The target was a nucleoside 2-deoxyribosyltransferase from Prevotella, possibly a single domain of it. The site was a largely helical surface that combined tyrosines and aliphatic side chains with several acidic residues, and the binder was a nanobody.

Target sequence: MWKKQGSWNFFHAKLIPNSSIDYINATDTVLTEHIGLGSLSVKARTKEDDVHIYERDTEWLRSSDVLIAECTNPSHGVGYELAYAEARNIPVHIFYDKRKANISAMLNGNAYFKVYPYENEAEIYPVLDIILGNK

Starting nanobody: QVQLQESGGGLVQAGGSLRLSCAASGSIFSKSTMGWYRQAPGKLRELVAAITTRGITVYADSVKGRFTISRDNAKNTVYLQMNSLKAEDTAVYYCNAIRVGSSGLEKYWGQGTQVTVSS

Here is the predicted structure of the unmutated complex.
């Protein structure tokens, strides 16, 4: 009896709300919740720190079954990770609050990405149910 | 055709309670996050509470501890128990269902039921 208890999917989640992370963790595992290094001051980071962050985050992403990203506020790092996941055939789901932002054409126009405009948090959960296999 | 039907609204004194009900068709209900939204005059419609197919609940900060959402899957009905009502809870309350369809999110709305809280 091997299936006691672990989740079967590892999610790489970027900037999504904590309530959505908790929802996923009820049945699966969110890797980014377990960032092992403490927060670094933005002003304190070196190039070596940046290399470490890149290597860790890309290793986590390569270990993931799904990338879920919140893209209401632009982030260079998230944009890079979306393309990184596509190149490795990792499914990508993108949420953004359409009242607050227009998503970039580079994201909305890429048929590989599943893009979900929302107006409030309740709209995210039915999409998560589909992604999680609606168990 | 009527897909979502609210009931239970009315006039109540501050500190009182009301229970809203919303009956839905089974084809909508079984795959949907069910929710209650409200709209006061001159304001945008806002989420009050939602409950997922797995029974996970979400509440607006303004109602936490006072309102409870629940669903009865056998009756295809969602409820909103509203306790300790305040004047600022006065609004039209809408039942809502959100599911994923073939072309994105599908949203279903009831007709709304008025809740008026007198001081």

Residues were numbered sequentially along each chain, not by an antibody scheme. All structures and outcomes came from computation, and none was measured experimentally. Initially, CDR2 lay against target Tyr23, Tyr125 and Asp129, CDR3 reached from target Glu119 to Ile130, and the framework met target Asn120 and Ala122. Each step mutated the best design so far, the incumbent.

In the first step, valine in place of Ile56 was predicted to be advantageous and was kept. Both side chains packed from CDR2 against target Tyr23, so the contacts did not explain the preference for the smaller one.

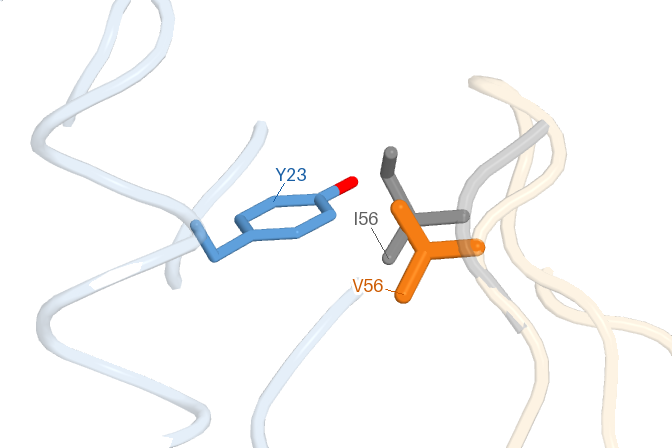
Valine in place of Ile56 beside target Tyr23, with the old side chain gray, the new one orange and the target blue. These views use one predicted model apiece and draw its polar contacts as dashes; a bond that most other predictions lack is treated as absent in the text.

Phenylalanine in place of Val100 improved the modelled interface and joined Val56 in the incumbent. This CDR3 residue retained target Pro126, Val127 and Ile130 and now also reached Tyr116. The ring probably covered this hydrophobic patch more fully, outweighing the loss of a salt bridge between binder Arg54 and target Asp129.

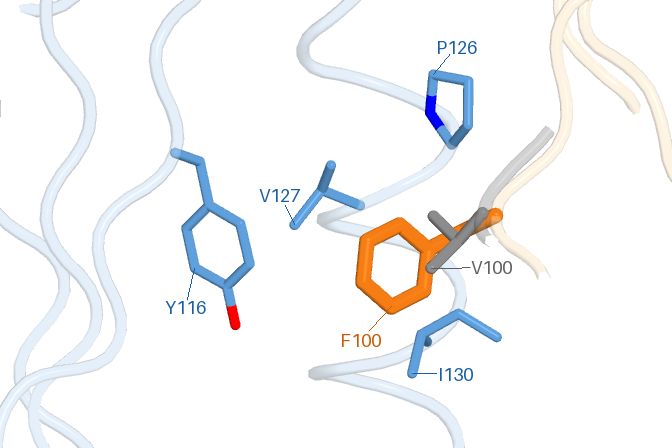
Phenylalanine in place of Val100, with target Tyr116, Pro126, Val127 and Ile130.

Threonine in place of Val58 reduced predicted binding. The CDR2 valine had rested on target Glu121 and Tyr125; threonine added a hydrogen bond to the glutamate but lost the tyrosine. As the two side chains are similar in shape, nonpolar contact with the ring seemed the more valuable interaction.

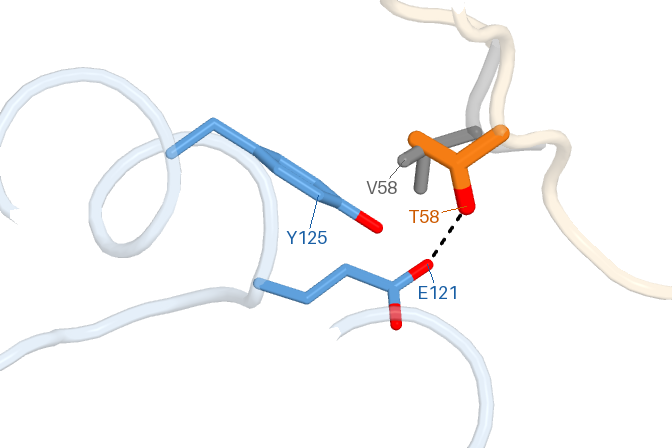
Threonine in place of Val58, with target Glu121 and Tyr125.

With leucine in place of Arg54, predicted affinity was lower. Arginine, in CDR2, had packed against target Tyr23 and hydrogen-bonded to its backbone and side chain. Leucine, whose side chain has no donor, preserved only the packing, which suggested that polar contact mattered here.

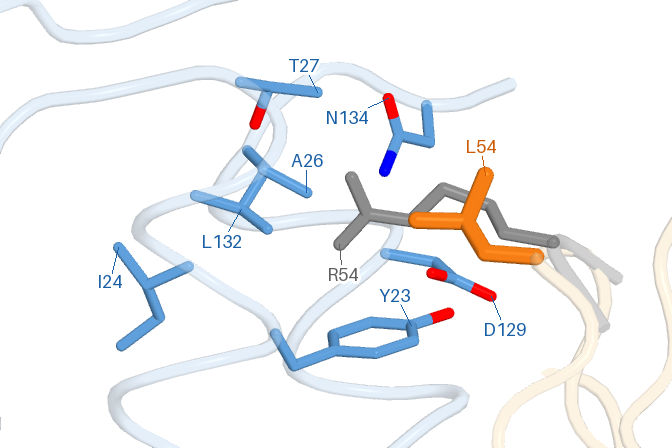
Leucine in place of Arg54, near target Tyr23, Thr27 and Asp129.

Isoleucine in place of Val58 was predicted to be tolerated, but did not displace the incumbent. It held target Glu121 and Tyr125 and added Ala122, while binder Arg54 lost its hydrogen bond to the side chain of target Tyr23. These changes may have been minor or may have cancelled.

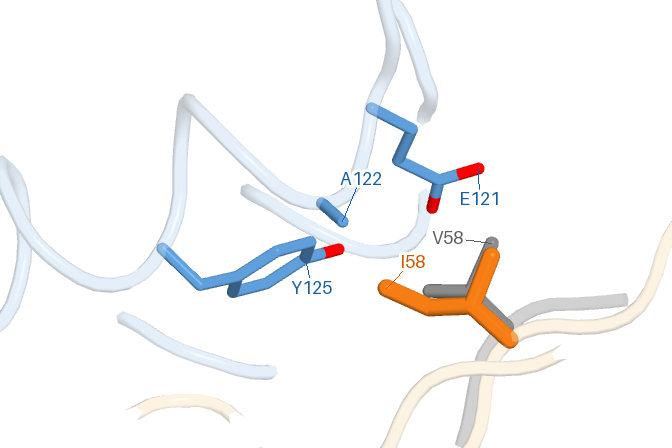
Isoleucine in place of Val58, with target Glu121, Ala122 and Tyr125.

Isoleucine in place of Thr52 was predicted to be severely damaging. The CDR2 threonine had sat against target Tyr23 and Tyr125, and the mutant could not be placed reliably on the target. A larger, wholly nonpolar residue may not have suited the space beside these rings.

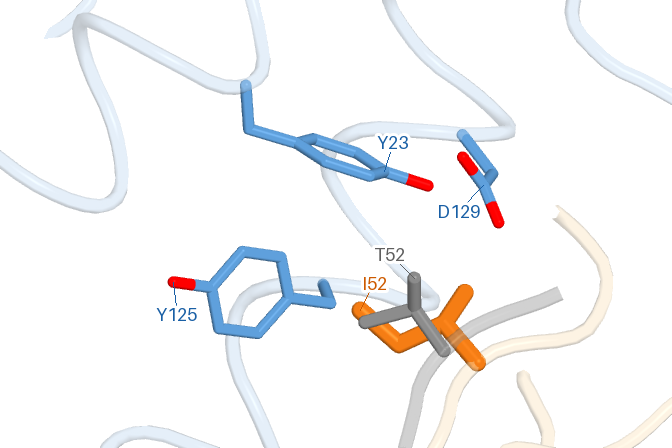
Isoleucine in place of Thr52, with target Tyr23, Tyr125 and Asp129.

The next step put histidine in place of Ala50, valine in place of Ile98 and tryptophan in place of Phe100, and the modelled interface deteriorated sharply. Ala50 had only grazed target Ala122, Ile98 had contacted Glu123 and Pro126, and Phe100 had covered the hydrophobic patch. Crowding by the larger rings was conceivable, but no dependable structure emerged and no single mutation could be blamed.

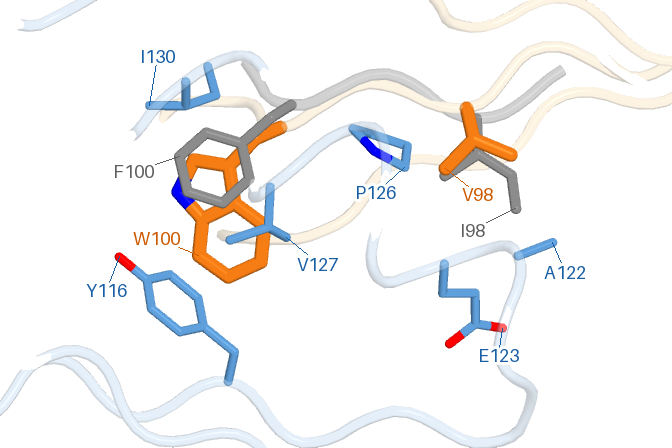
Tryptophan in place of Phe100 and valine in place of Ile98, near target Tyr116, Glu123 and Pro126.

Histidine in place of Arg54 was predicted to destabilize the complex. It still hydrogen-bonded to the side chain of target Tyr23, but lost the packing and the backbone bond. Leucine had also lacked that backbone bond, so arginine's advantage plausibly lay in carrying a donor far enough to make it.

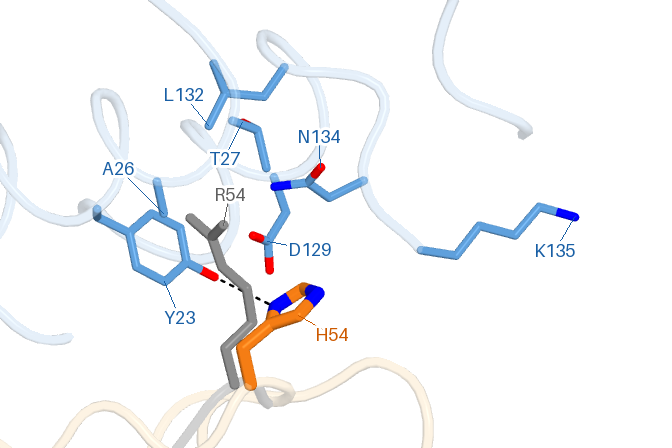
Histidine in place of Arg54, near target Tyr23, Thr27 and Asp129.

Valine in place of Ala50, proline in place of Phe100 and tryptophan in place of Lys107 greatly reduced predicted binding. Position 50 stayed marginal, proline retained only Ile130 of the target patch, and tryptophan exchanged a CDR3 salt bridge with target Glu123 for packing. Binder Arg54 gained contact with target Thr27, but it, Val58 and Ile98 each lost an interaction. Uncovering the patch and removing the charge pair were likely, though unseparated, causes.

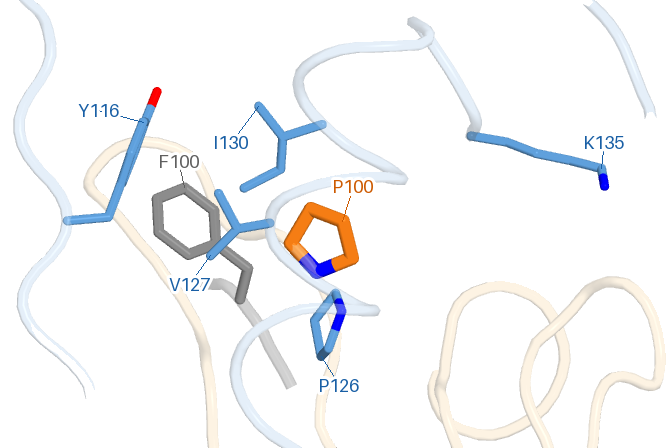
Proline in place of Phe100, with target Tyr116, Pro126, Val127 and Ile130.

With lysine in place of Arg54, isoleucine in place of Phe100 and glycine in place of Leu105, predicted affinity was far lower. The mutations removed the guanidinium group beside target Tyr23, the ring on the hydrophobic patch and a CDR3 side chain lying against target Glu123. The binding geometry was too uncertain to show what replaced those contacts.

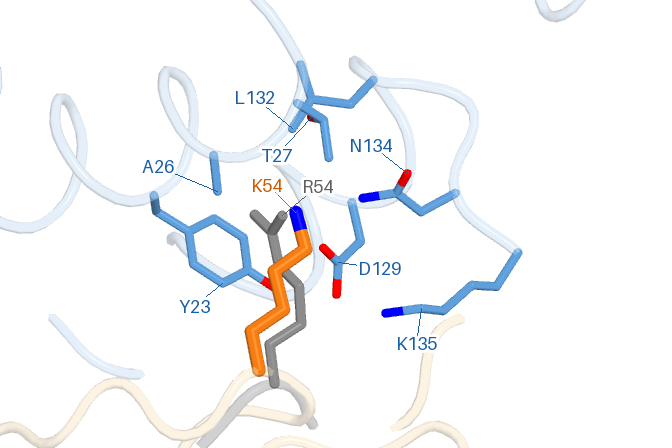
Lysine in place of Arg54, near target Tyr23, Thr27 and Asp129.

Serine in place of Thr52, isoleucine in place of Val58 and arginine in place of Leu105 were together predicted to be highly damaging. No credible arrangement of the complex was found. Since Ile58 alone had been tolerated, suspicion fell on altered packing at position 52, against the target tyrosines, or at position 105, against target Glu123.

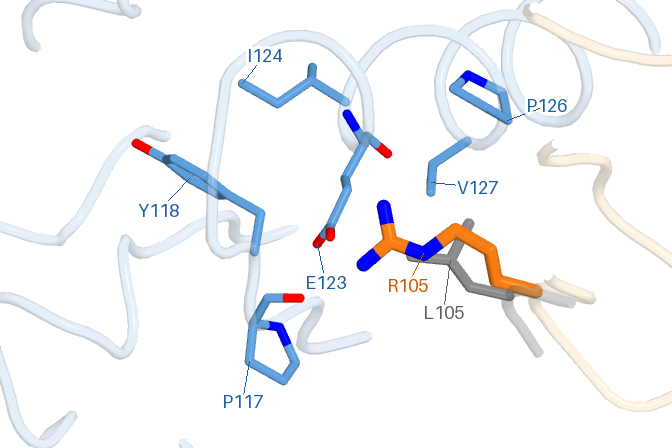
Arginine in place of Leu105, overlaid on the earlier design's pose near target Glu123, Pro126 and Val127.

Asparagine in place of Thr33, serine in place of Val58 and valine in place of Phe100 were predicted to destabilize the complex greatly. Thr33, in CDR1, had leaned on target Pro126, Val58 on Glu121 and Tyr125, and Phe100 on the patch. The new contacts could not be established, although the earlier single mutations suggested that polarity at 58 and the return to valine at 100 both carried a cost.

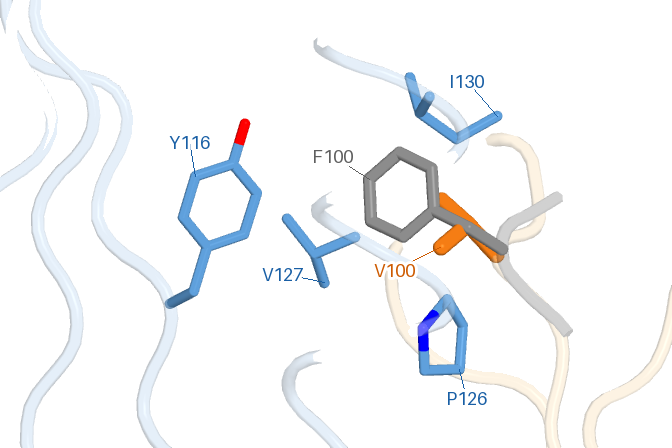
Valine in place of Phe100, with target Tyr116, Pro126, Val127 and Ile130.

With isoleucine in place of Thr33, serine in place of Thr52 and tyrosine in place of Arg54, the modelled interface deteriorated severely. Two binder residues on target Tyr23 changed at once, along with one on Pro126. The hold of CDR2 may have been disrupted, but no trustworthy structure was available to confirm this.

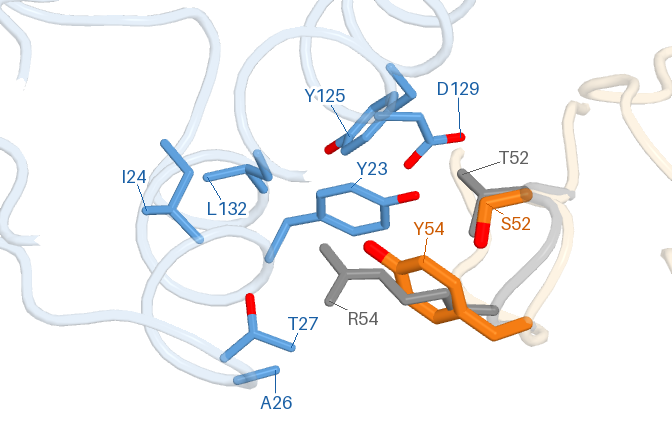
Tyrosine in place of Arg54 and serine in place of Thr52, overlaid on the earlier design's pose near target Tyr23 and Tyr125.

Valine in place of Thr53 left predicted binding essentially unchanged, and the incumbent stood. A hydrogen bond from CDR2 to target Asp129 gave way to glancing contact with Tyr23 and Asp129. The bond apparently contributed little, perhaps because water could satisfy the aspartate equally well.

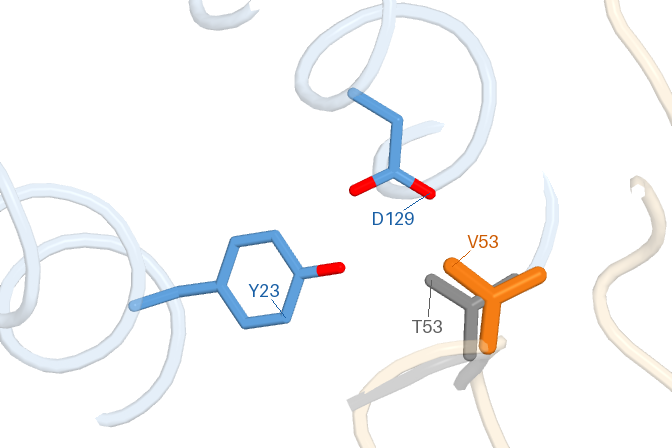
Valine in place of Thr53, with target Tyr23 and Asp129.

Threonine in place of Ala50, leucine in place of Thr53 and phenylalanine in place of Val58 lowered predicted affinity. Position 50 still scarcely reached target Ala122, leucine packed against Asp129 without a hydrogen bond, and phenylalanine kept Tyr125 but traded Glu121 for Ser19. Binder Leu47 lost target Ala122, and a hydrogen bond from Arg54 moved from target Tyr23 to Thr27, suggesting that the combined bulk shifted the nanobody.

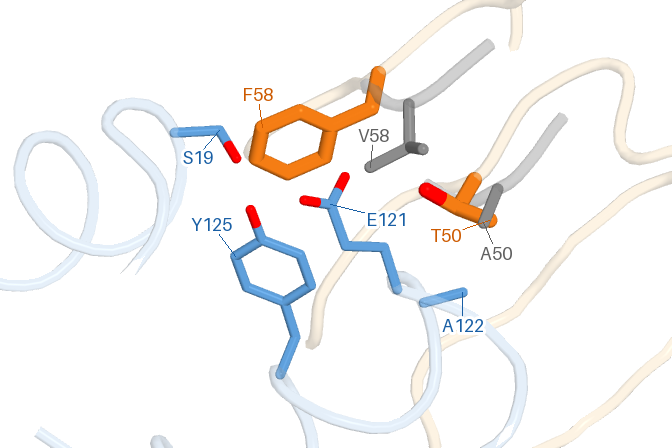
Phenylalanine in place of Val58 and threonine in place of Ala50, with target Ser19, Glu121, Ala122 and Tyr125.

Valine in place of Thr33, isoleucine in place of Val58 and methionine in place of Ile98 were predicted to stabilize the complex, and all entered the incumbent. Val33 added target Tyr125 to Pro126, Ile58 added Ala122, and Met98 kept Glu123 while exchanging Pro126 for Ala122. Binder Arg54 again lost its bond to the side chain of target Tyr23. Because Ile58 alone had been neutral, the gain probably involved nonpolar packing at 33 or 98, or the combination.

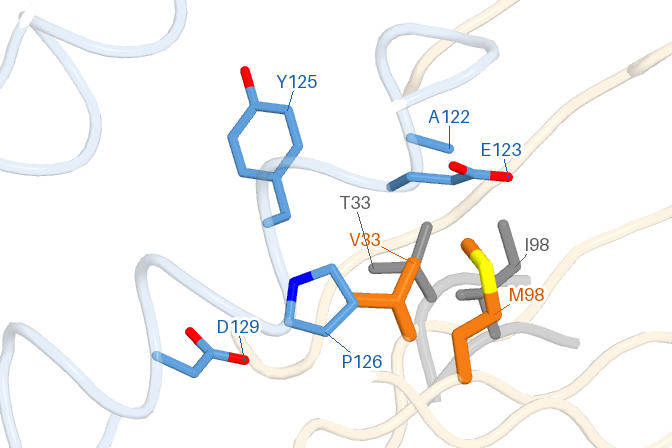
Methionine in place of Ile98 and valine in place of Thr33, with target Ala122, Glu123, Tyr125 and Pro126.

Lysine in place of Ile58 was predicted to be strongly damaging. It formed a salt bridge with target Glu121 but surrendered the packing against Glu121, Ala122 and Tyr125. Elsewhere, binder Leu47 lost target Asn120 and Lys107 gained packing against target Glu123. As with threonine, a polar bond to the glutamate seemed a poor substitute for hydrophobic contact.

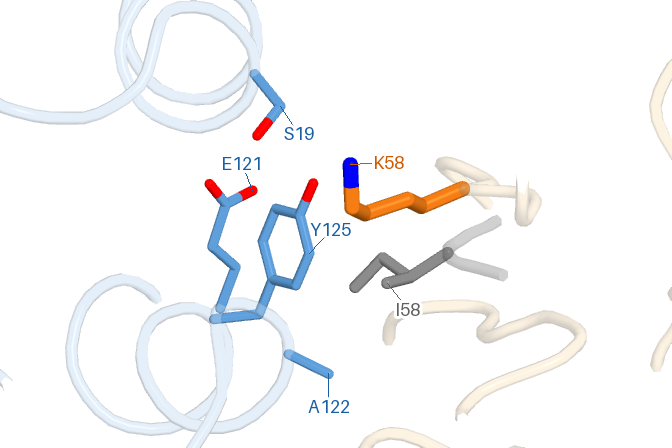
Lysine in place of Ile58, with target Glu121, Ala122 and Tyr125.

The best design overall therefore carried Val33, Val56, Ile58, Met98 and Phe100. Its predicted binding was much improved over the start, although its interface was modelled with only moderate confidence.

Final nanobody: QVQLQESGGGLVQAGGSLRLSCAASGSIFSKSVMGWYRQAPGKLRELVAAITTRGVTIYADSVKGRFTISRDNAKNTVYLQMNSLKAEDTAVYYCNAMRFGSSGLEKYWGQGTQVTVSS

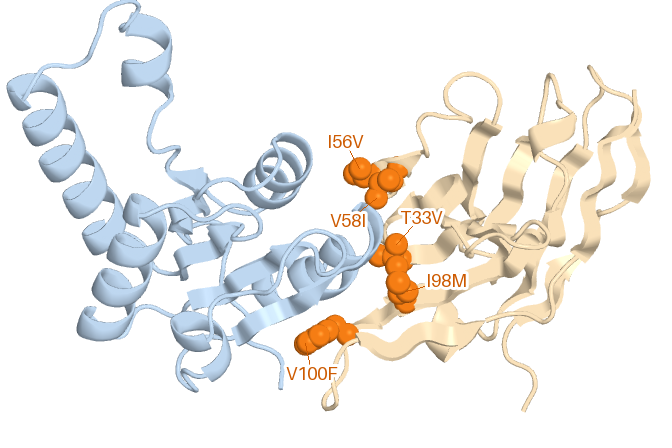
The final complex, with the target pale blue, the binder pale orange and the side chains that differ from the start as orange spheres.

Taken together, the predictions favored nonpolar coverage of the target helix from Glu121 to Ile130: phenylalanine at binder position 100, extending to target Tyr116, valine or isoleucine at 58, and Val33 and Met98, which were supported only in combination. Around target Tyr23 they favored threonine at 52, valine at 56 and an arginine at 54 able to reach the backbone. Binder Tyr37, Leu47, Leu105 and Lys107 completed the interface around target Asn120, Ala122 and Glu123, but were never tested individually, whereas the hydrogen bond from Thr53 to target Asp129 appeared dispensable. The predictions disfavored polar or charged residues at 58, even when they bonded to target Glu121, as well as isoleucine at 52, leucine or histidine at 54, and every combination that removed Phe100.